# Reshaping a nanobody against a DksA/TraR zinc finger protein

The starting design is a nanobody modelled against a helix and neighbouring loops of a DksA/TraR C4-type zinc finger protein from Burkholderiales.

Target, possibly a single domain: MSATLHPDPGLLATGVVHVDELKARLLARARELMAQDAVLRERLASQQSVTTNTFVAGTEGACATEADDEVIALLRHEQDELRAVQDALTRLAEGTYGACLECDEPIGAMRLSVLPEAALCVGCQGMAEHRAGHQASR

Starting binder: QVQLVESGGGLVQAGGSLRLSCAASGSDISDYGIGWYRQAPGKQRDFLAVIFTSGFTNYADSVKGRFTISRDNAKNTAYLQMNSLKVEDTAVYYCAARERGSIPPSYWGQGTQVTVSS

Here is the predicted structure of the unmutated complex.
């Protein structure tokens, strides 16, 4: 251990975090998600137009309804991811990026390399997923 | 409900050093992540450094290697050691306290002026 190099523990004590690269990836991901949101909303509007214009009945109406539900679910997923990306960008601007929101321990360079929008360390993420799985319909 | 008061600002020549203090009252500083920020006239407030409740630190690239954040829980005070000061470091410096789970800091000091002359 070399206390003279870094007397205070920092995020880099667990690995190298290339913040500028991660910020660029987050910005690019936000642009991708906003573009995908526009595509999904246009697809939903087109599907609703076909549904009102269609064929009575039955099977096609049911199929169109299922397609609308799938697009709506995709929109929710993309919006959740966009929020996470935007929150990560806010954490970068506020200087708190890289620390777990639950325990204040480092999230870890490896996890941030794979998932720059991560708000929780692996341990706290696992606990949150366990609770969400247990209370899935909350 | 912590109150924060910055001190240690002033006029300094380029290349010089200053140490800013952030004295906390009303609550233990150890319960908060403590950050330092600065704002030059007409500019947005910039993040400089943070020390988390865990003891880990983070620095903005513009000050990494020149500035060091620390805290002394017994004195209920956080510090920002600023070395190799440049004219562009001229600003009002603020400390702020962040509760766990909060993205923006909840409590801010009133600021201390640092002026770096060439």
């Amino acid at each position: 251990m070399s206390a003279t190099l870094h007397p205070d523990p920092g995020l880099l004590a667990t690995g190298v975090v290339h913040v500028d690269e991660l910020k660029a990836r987050l910005l690019a991901r936000a642009r991708e998600l906003m573009a995908q949101d526009a595509v999904l909303r246009e697809r939903l509007a087109s599907q609703q137009s076909v549904t009102t214009n269609t064929f009575v009945a039955g099977t096609e109406g049911a199929c169109a309804t299922e397609a609308d539900d799938e697009v709506i679910a995709l929109l929710r997923h993309e919006q959740d991811e966009l929020r996470a990306v935007q929150d990560a960008l806010t954490r970068l601007a506020e200087g708190t990026y890289g620390a777990c929101l639950e325990c204040d321990e480092p999230i870890g360079a490896m996890r941030l390399s794979v998932l720059p929008e991560a708000a929780l360390c692996v341990g706290c993420q696992g606990m949150a997923e366990h609770r969400a799985g247990h209370q899935a319909s909350r | 409900q912590v109150q924060l008061v910055e001190s240690g600002g002033g006029l300094v020549q380029a290349g010089g050093s200053l140490r800013l203090s952030c004295a906390a009252s009303g609550s233990d500083i150890s319960d908060y992540g403590i950050g330092w920020y600065r704002q030059a006239p007409g500019k947005q407030r910039d993040f400089l450094a943070v020390i988390f409740t865990s003891g880990f630190t983070n620095y903005a690239d513009s000050v990494k290697g020149r500035f060091t954040i620390s805290r002394d829980n017994a004195k209920n005070t956080a510090y920002l050691q600023m070395n190799s000061l440049k004219v562009e470091d001229t600003a009002v410096y603020y400390c702020a306290a962040r509760e766990r789970g909060s993205i923006p800091p909840s409590y801010w000091g009133q600021g201390t002026q640092v002026t770096v002359s060439s």

All structures and outcomes here are model predictions, and experiments might disagree. Numbering runs sequentially along each chain, without an antibody scheme.

The binder's CDR2 loop gathers around target Asp104 and reaches Pro9, Leu11 and Pro106. CDR3 spans from target Leu101 to the helix at Asp87, Thr90 and Arg91, while framework Phe47 rests on target Glu94 and Gly95. Each step changes the current lead, the best binder so far.

## Step 1: Ile103 to Leu

CDR3's Ile103 packs against target Asp87, Thr90 and Arg91. Is the Leu variant predicted to bind more strongly or more weakly?

Result: More weakly, with no reliable pose. Leucine branches farther from the backbone, which may suit this helix less.

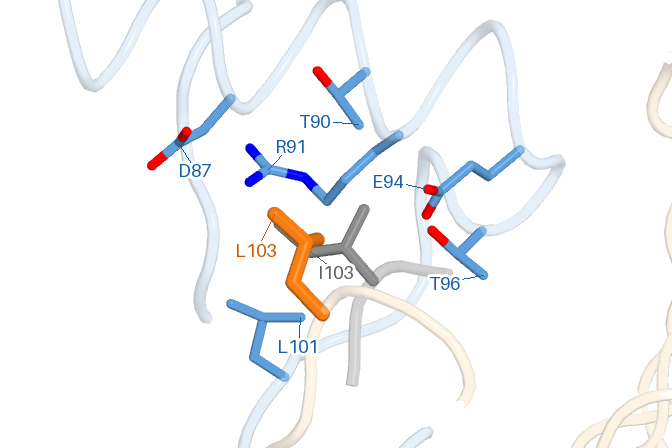
Ile103 to Leu near target Asp87, Thr90 and Arg91, with the old side chain gray, the new orange and target residues blue. Only one of the repeated predictions is pictured each time, with dashes for its possible hydrogen bonds; the text goes by what most predictions agree on, which may be fewer bonds.

## Step 2: Asp28 to Pro

Asp28, in CDR1, has no steady target contact. Is proline predicted to be beneficial, detrimental or neutral?

Result: Detrimental, and the placement becomes uncertain. Contacts do not explain this, though proline may distort the loop.

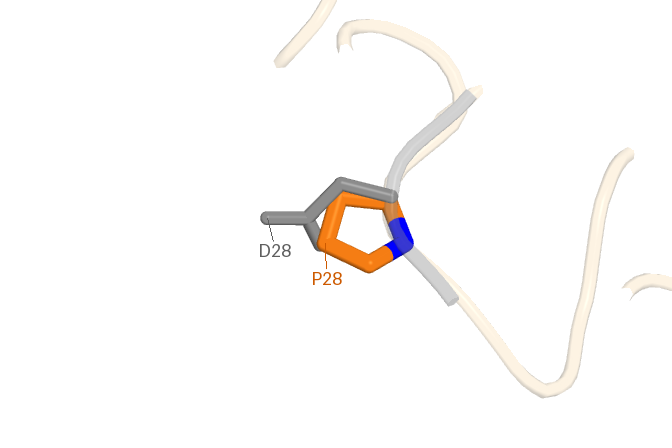
Asp28 to Pro, with no target residue near enough to draw.

## Step 3: Phe56 to Ile

CDR2's Phe56 lies against target Pro9 and Pro106. Would isoleucine be a gain or a loss for predicted binding?

Result: A large loss, with no dependable pose. Aromatic faces stack well on proline, which isoleucine probably cannot imitate.

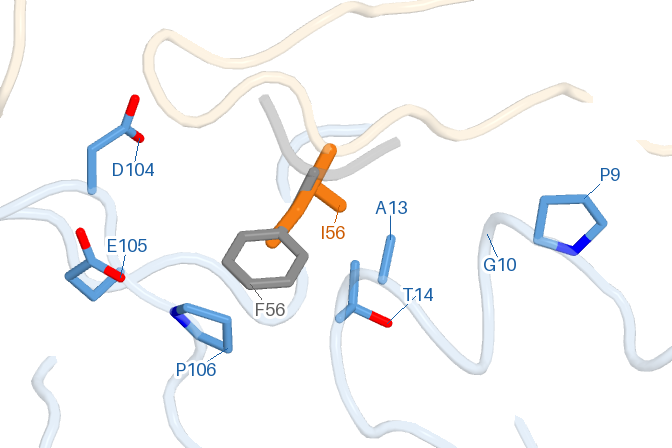
Phe56 to Ile near target Pro9 and Pro106.

## Step 4: Pro104 to Ile

CDR3's Pro104 only grazes target Glu94. Would isoleucine hurt predicted binding?

Result: No, it should help, and it joins the lead. Ile104 packs on Glu94, plausibly covering the hydrocarbon part of that side chain.

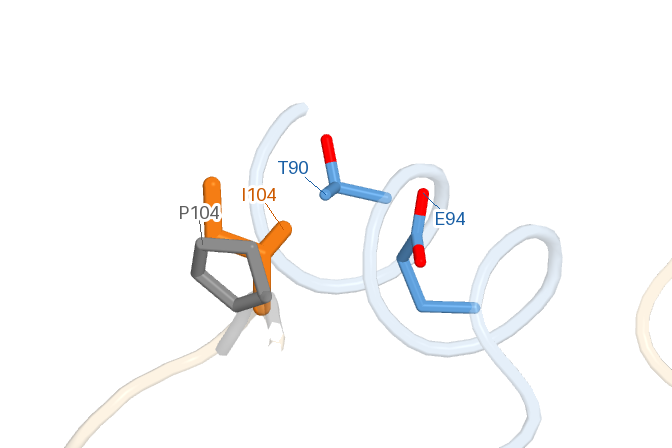
Pro104 to Ile near target Thr90 and Glu94.

## Step 5: Phe52 to Ser, Arg100 to Lys

CDR2's Phe52 contacts target Thr96, Ala99 and Asp104, while CDR3's Arg100 brushes target Leu101, Glu102 and Cys103. Is this pair a predicted upgrade or downgrade?

Result: A large downgrade, without a convincing pose. Serine may leave a hollow, but neither change is isolated.

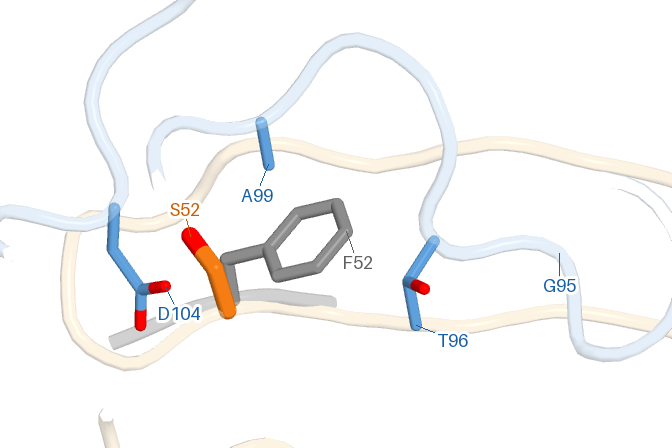
Phe52 to Ser near target Thr96, Ala99 and Asp104.

## Step 6: Phe56 to Trp, Thr57 to Ile

In the current lead, Phe56 rests on target Pro106, and neighbouring Thr57 has no steady contact. Is the variant predicted to bind more strongly or more weakly?

Result: More strongly, and both changes carry forward. Trp56 covers target Gly98, Ala99 and Pro106, while Ile57 stays unengaged. The broader ring may help, but credit belongs to the pair.

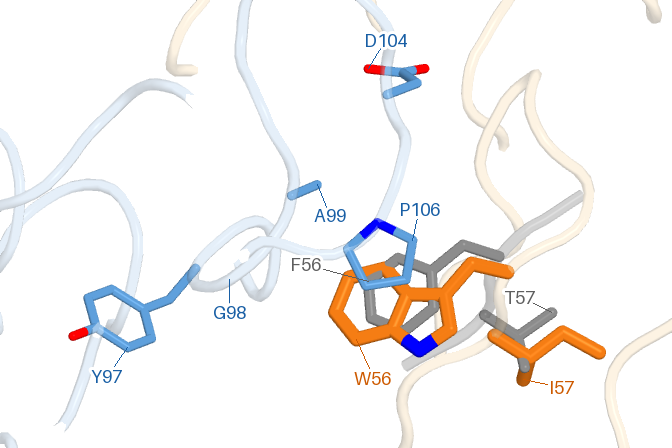
Phe56 to Trp and Thr57 to Ile near target Gly98, Ala99 and Pro106.

## Step 7: Trp56 to Phe

Binder Trp56 spans target Gly98, Ala99 and Pro106. Is restoring phenylalanine predicted to be beneficial, detrimental or neutral?

Result: Neutral, so Trp56 stays. Phe56 meets target Leu11, Ala99 and Pro106. Elsewhere, binder Asn58 hydrogen-bonds to target Tyr97's backbone, binder Lys64 pairs with target Asp8, and binder Ile103 reaches target Leu101. Either ring seems workable.

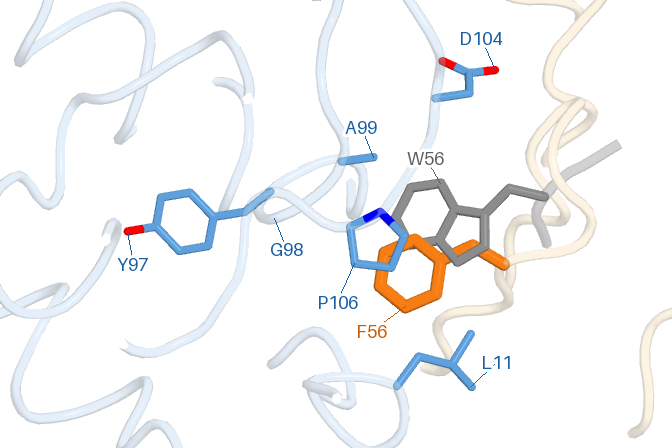
Trp56 to Phe near target Leu11, Ala99 and Pro106.

## Step 8: Arg98 to Tyr, Ile103 to Leu

In CDR3, Arg98 touches target Thr96 and forms a salt bridge with target Asp104, while Ile103 contacts target Asp87 and Thr90. Would this pair be a predicted gain or loss?

Result: A large loss, with no trustworthy pose. Tyrosine removes a charge pairing and leucine hurt earlier, so either could contribute.

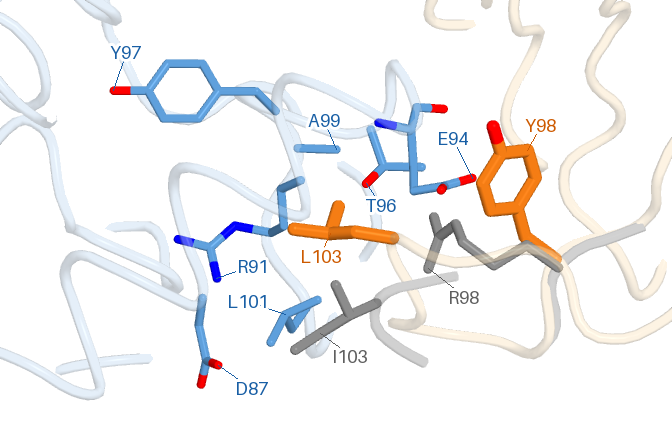
Arg98 to Tyr and Ile103 to Leu, laid onto the earlier pose near target Asp87, Glu94 and Thr96.

## Step 9: Arg98 to Tyr

Here only binder Arg98 changes, the partner of target Thr96 and Asp104. Would tyrosine hurt predicted binding?

Result: Yes, it is predicted to hurt badly, and the pose is again unresolved. A neutral ring probably suits the space between target Glu94 and Asp104 less than a flexible, positive side chain.

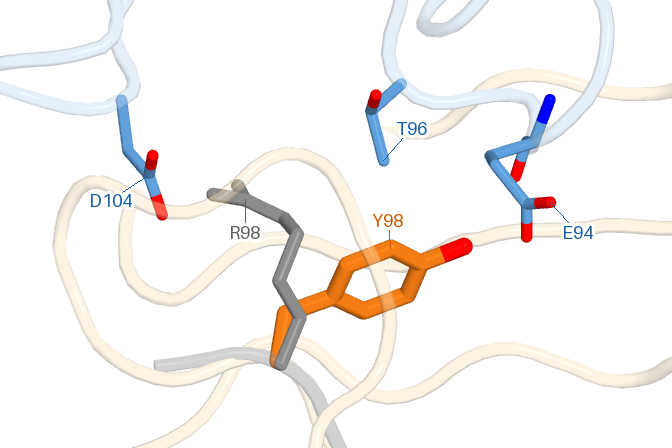
Arg98 to Tyr, laid onto the earlier pose near target Glu94, Thr96 and Asp104.

## Step 10: Asn58 to Ser, Ser102 to Asn

CDR2's Asn58 hydrogen-bonds to target Gly95's backbone, and CDR3's Ser102 skims target Leu101. Is this a predicted upgrade or downgrade?

Result: A downgrade. Ser58 loses the bond, Asn102 remains marginal, and binder Arg100 gains contact with target Asp104. Serine may be too short, though the changes are not separated.

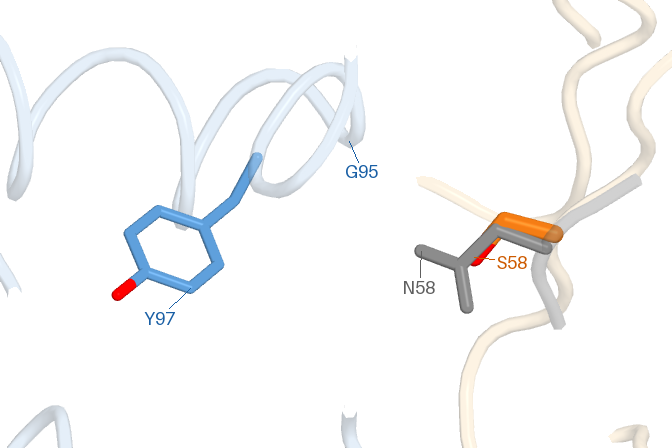
Asn58 to Ser near target Gly95 and Tyr97.

## Step 11: Trp56 to Pro

Binder Trp56 covers target Gly98, Ala99 and Pro106. Is the Pro variant predicted to be a stronger or weaker binder?

Result: Weaker. The pose changes, and Pro56 finds no steady partner. Like isoleucine, it lacks the aromatic face this patch apparently prefers.

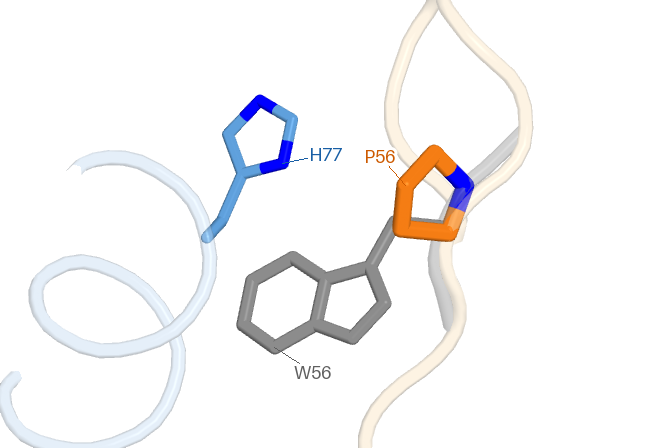
Trp56 to Pro near target His77, with the old binder laid onto the new pose.

## Step 12: Ile103 to Val

Binder Ile103 leans on target Asp87 and Thr90. Is valine predicted to be beneficial, detrimental or neutral?

Result: Detrimental. Val103 keeps Thr90 but loses Asp87. Taken with leucine, this suggests that both isoleucine's length and its branching matter.

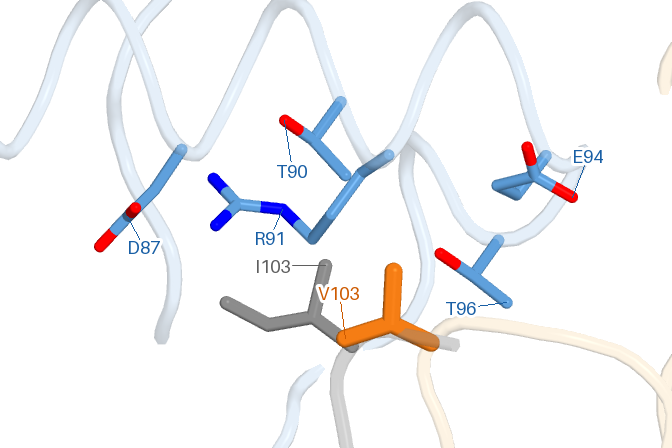
Ile103 to Val near target Asp87 and Thr90.

## Step 13: Val50 to Ala, Arg100 to Ser

CDR2's Val50 lightly touches target Gly95, and CDR3's Arg100 lies on target Glu102. Would shrinking both be a predicted gain or loss?

Result: Neither, and the lead stands. Ala50 still grazes Gly95, while Ser100 skims target Leu101 and Glu102. Neither original side chain appears essential here.

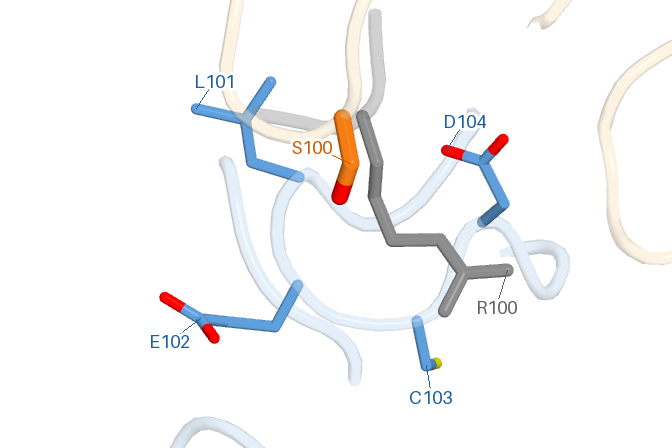
Arg100 to Ser near target Leu101 and Glu102.

## Step 14: Arg100 to His, Ile104 to Phe

Binder Arg100 and Ile104 contact target Glu102 and Glu94, respectively. Would these rings hurt predicted binding?

Result: Yes, greatly, and no clear pose emerges. Either ring might crowd the CDR3 interface, but the pair leaves the cause open.

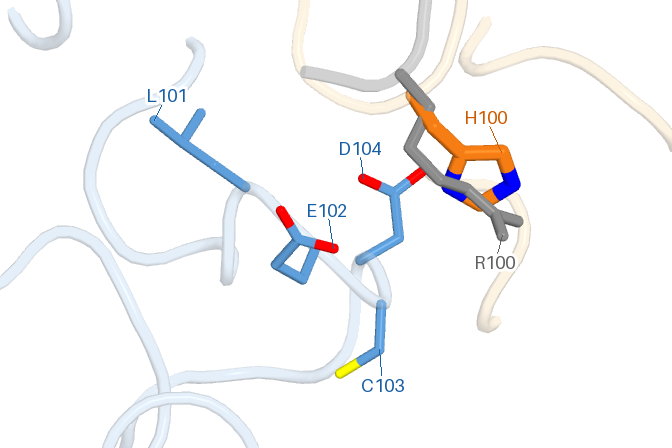
Arg100 to His near target Leu101, Glu102 and Asp104.

## Step 15: Phe52 to Leu

Binder Phe52 sits against target Thr96, Ala99 and Asp104. Is leucine a predicted upgrade or downgrade?

Result: An upgrade, and the new lead. Leu52 keeps only Asp104, but binder Val50 and Trp56 now reach Thr96. Binder Tyr37's hydrogen bond moves from target Glu94's backbone to its side chain, and binder Arg98 loses its Asp104 salt bridge. A smaller but still substantial hydrophobe may let its neighbours settle closer.

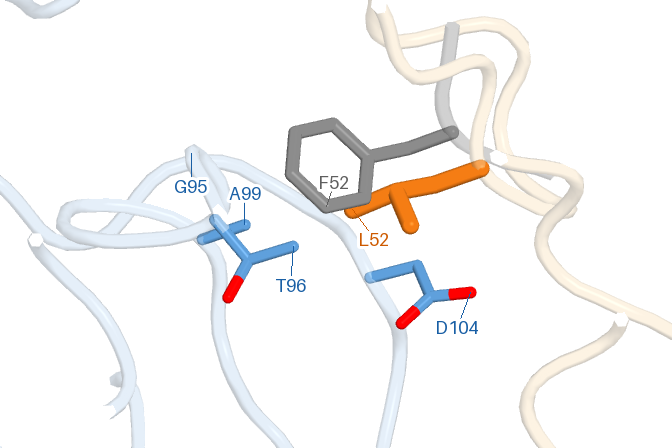
Phe52 to Leu near target Thr96, Ala99 and Asp104.

## Step 16: Ser106 to Gln

CDR3's Ser106 has no lasting target contact. Is the Gln variant predicted to bind more strongly or more weakly?

Result: About on par, so Ser106 stays. Gln106 finds no partner either, which likely explains the tie, although binder Arg100 adds contact with target Asp104.

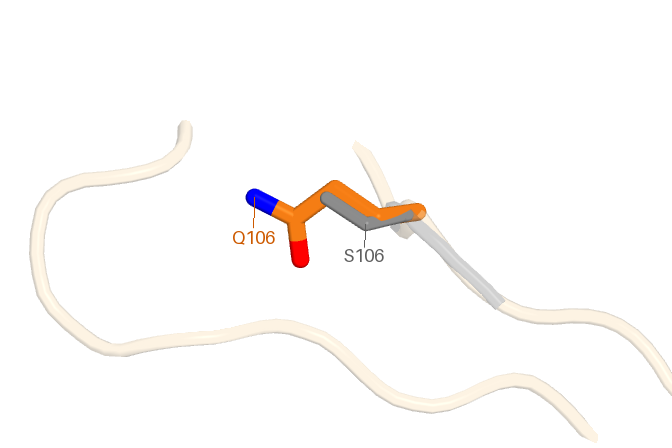
Ser106 to Gln, with no target residue within drawing range.

## Step 17: Ile57 to Thr

CDR2's Ile57 makes no consistent target contact. Is restoring threonine predicted to be beneficial, detrimental or neutral?

Result: Neutral, and Ile57 remains. Thr57 is also unengaged. Neither half of step 6 proves necessary when reverted separately, so the source of that gain remains uncertain.

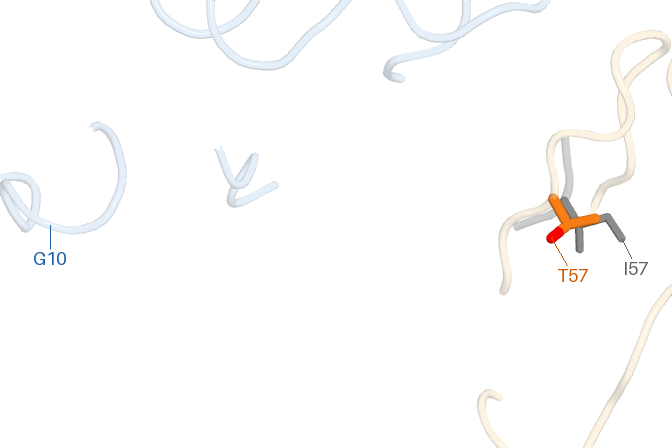
Ile57 to Thr near target Gly10.

## The final design

The best design comes from step 15 and carries Phe52 to Leu, Phe56 to Trp, Thr57 to Ile and Pro104 to Ile. Its predicted binding is far better than the start's, with moderate confidence in the interface.

Final binder: QVQLVESGGGLVQAGGSLRLSCAASGSDISDYGIGWYRQAPGKQRDFLAVILTSGWINYADSVKGRFTISRDNAKNTAYLQMNSLKVEDTAVYYCAARERGSIIPSYWGQGTQVTVSS

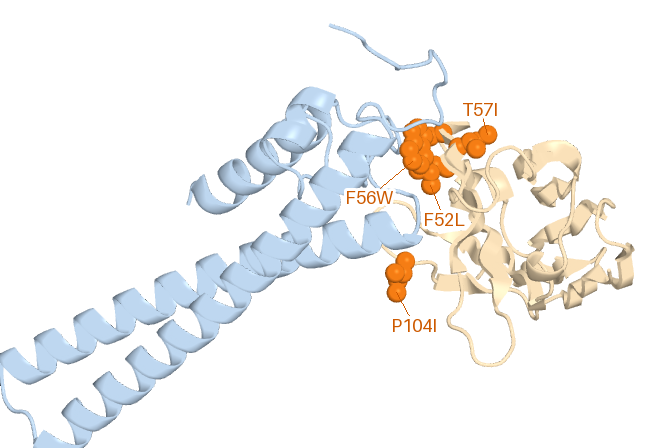
The final complex, with the target pale blue, the binder pale orange and changed side chains as orange spheres.

## What this target wants

The predictions favor an aromatic ring at binder position 56, over target Ala99 and Pro106, and leucine over phenylalanine at 52. In CDR3 they favor isoleucine at 103, against target Asp87 and Thr90, and at 104, against target Glu94. Arginine is preferred at 98, where it now forms a salt bridge with Glu94.

Hydrogen bonds complete the modelled interface: binder Thr53 and Ser54 to target Asp104, binder Tyr37 to target Glu94, binder Asn58 to target Gly95's backbone, and binder Gly101 to target Leu101, backbone to backbone. Binder positions 57 and 106 appear tolerant.

The predictions disfavor proline at binder positions 28 and 56, isoleucine at 56, tyrosine at 98, and leucine or valine at 103. The binder pairs Ser52 with Lys100, Ser58 with Asn102, and His100 with Phe104 also look best avoided, though their members were never tested alone.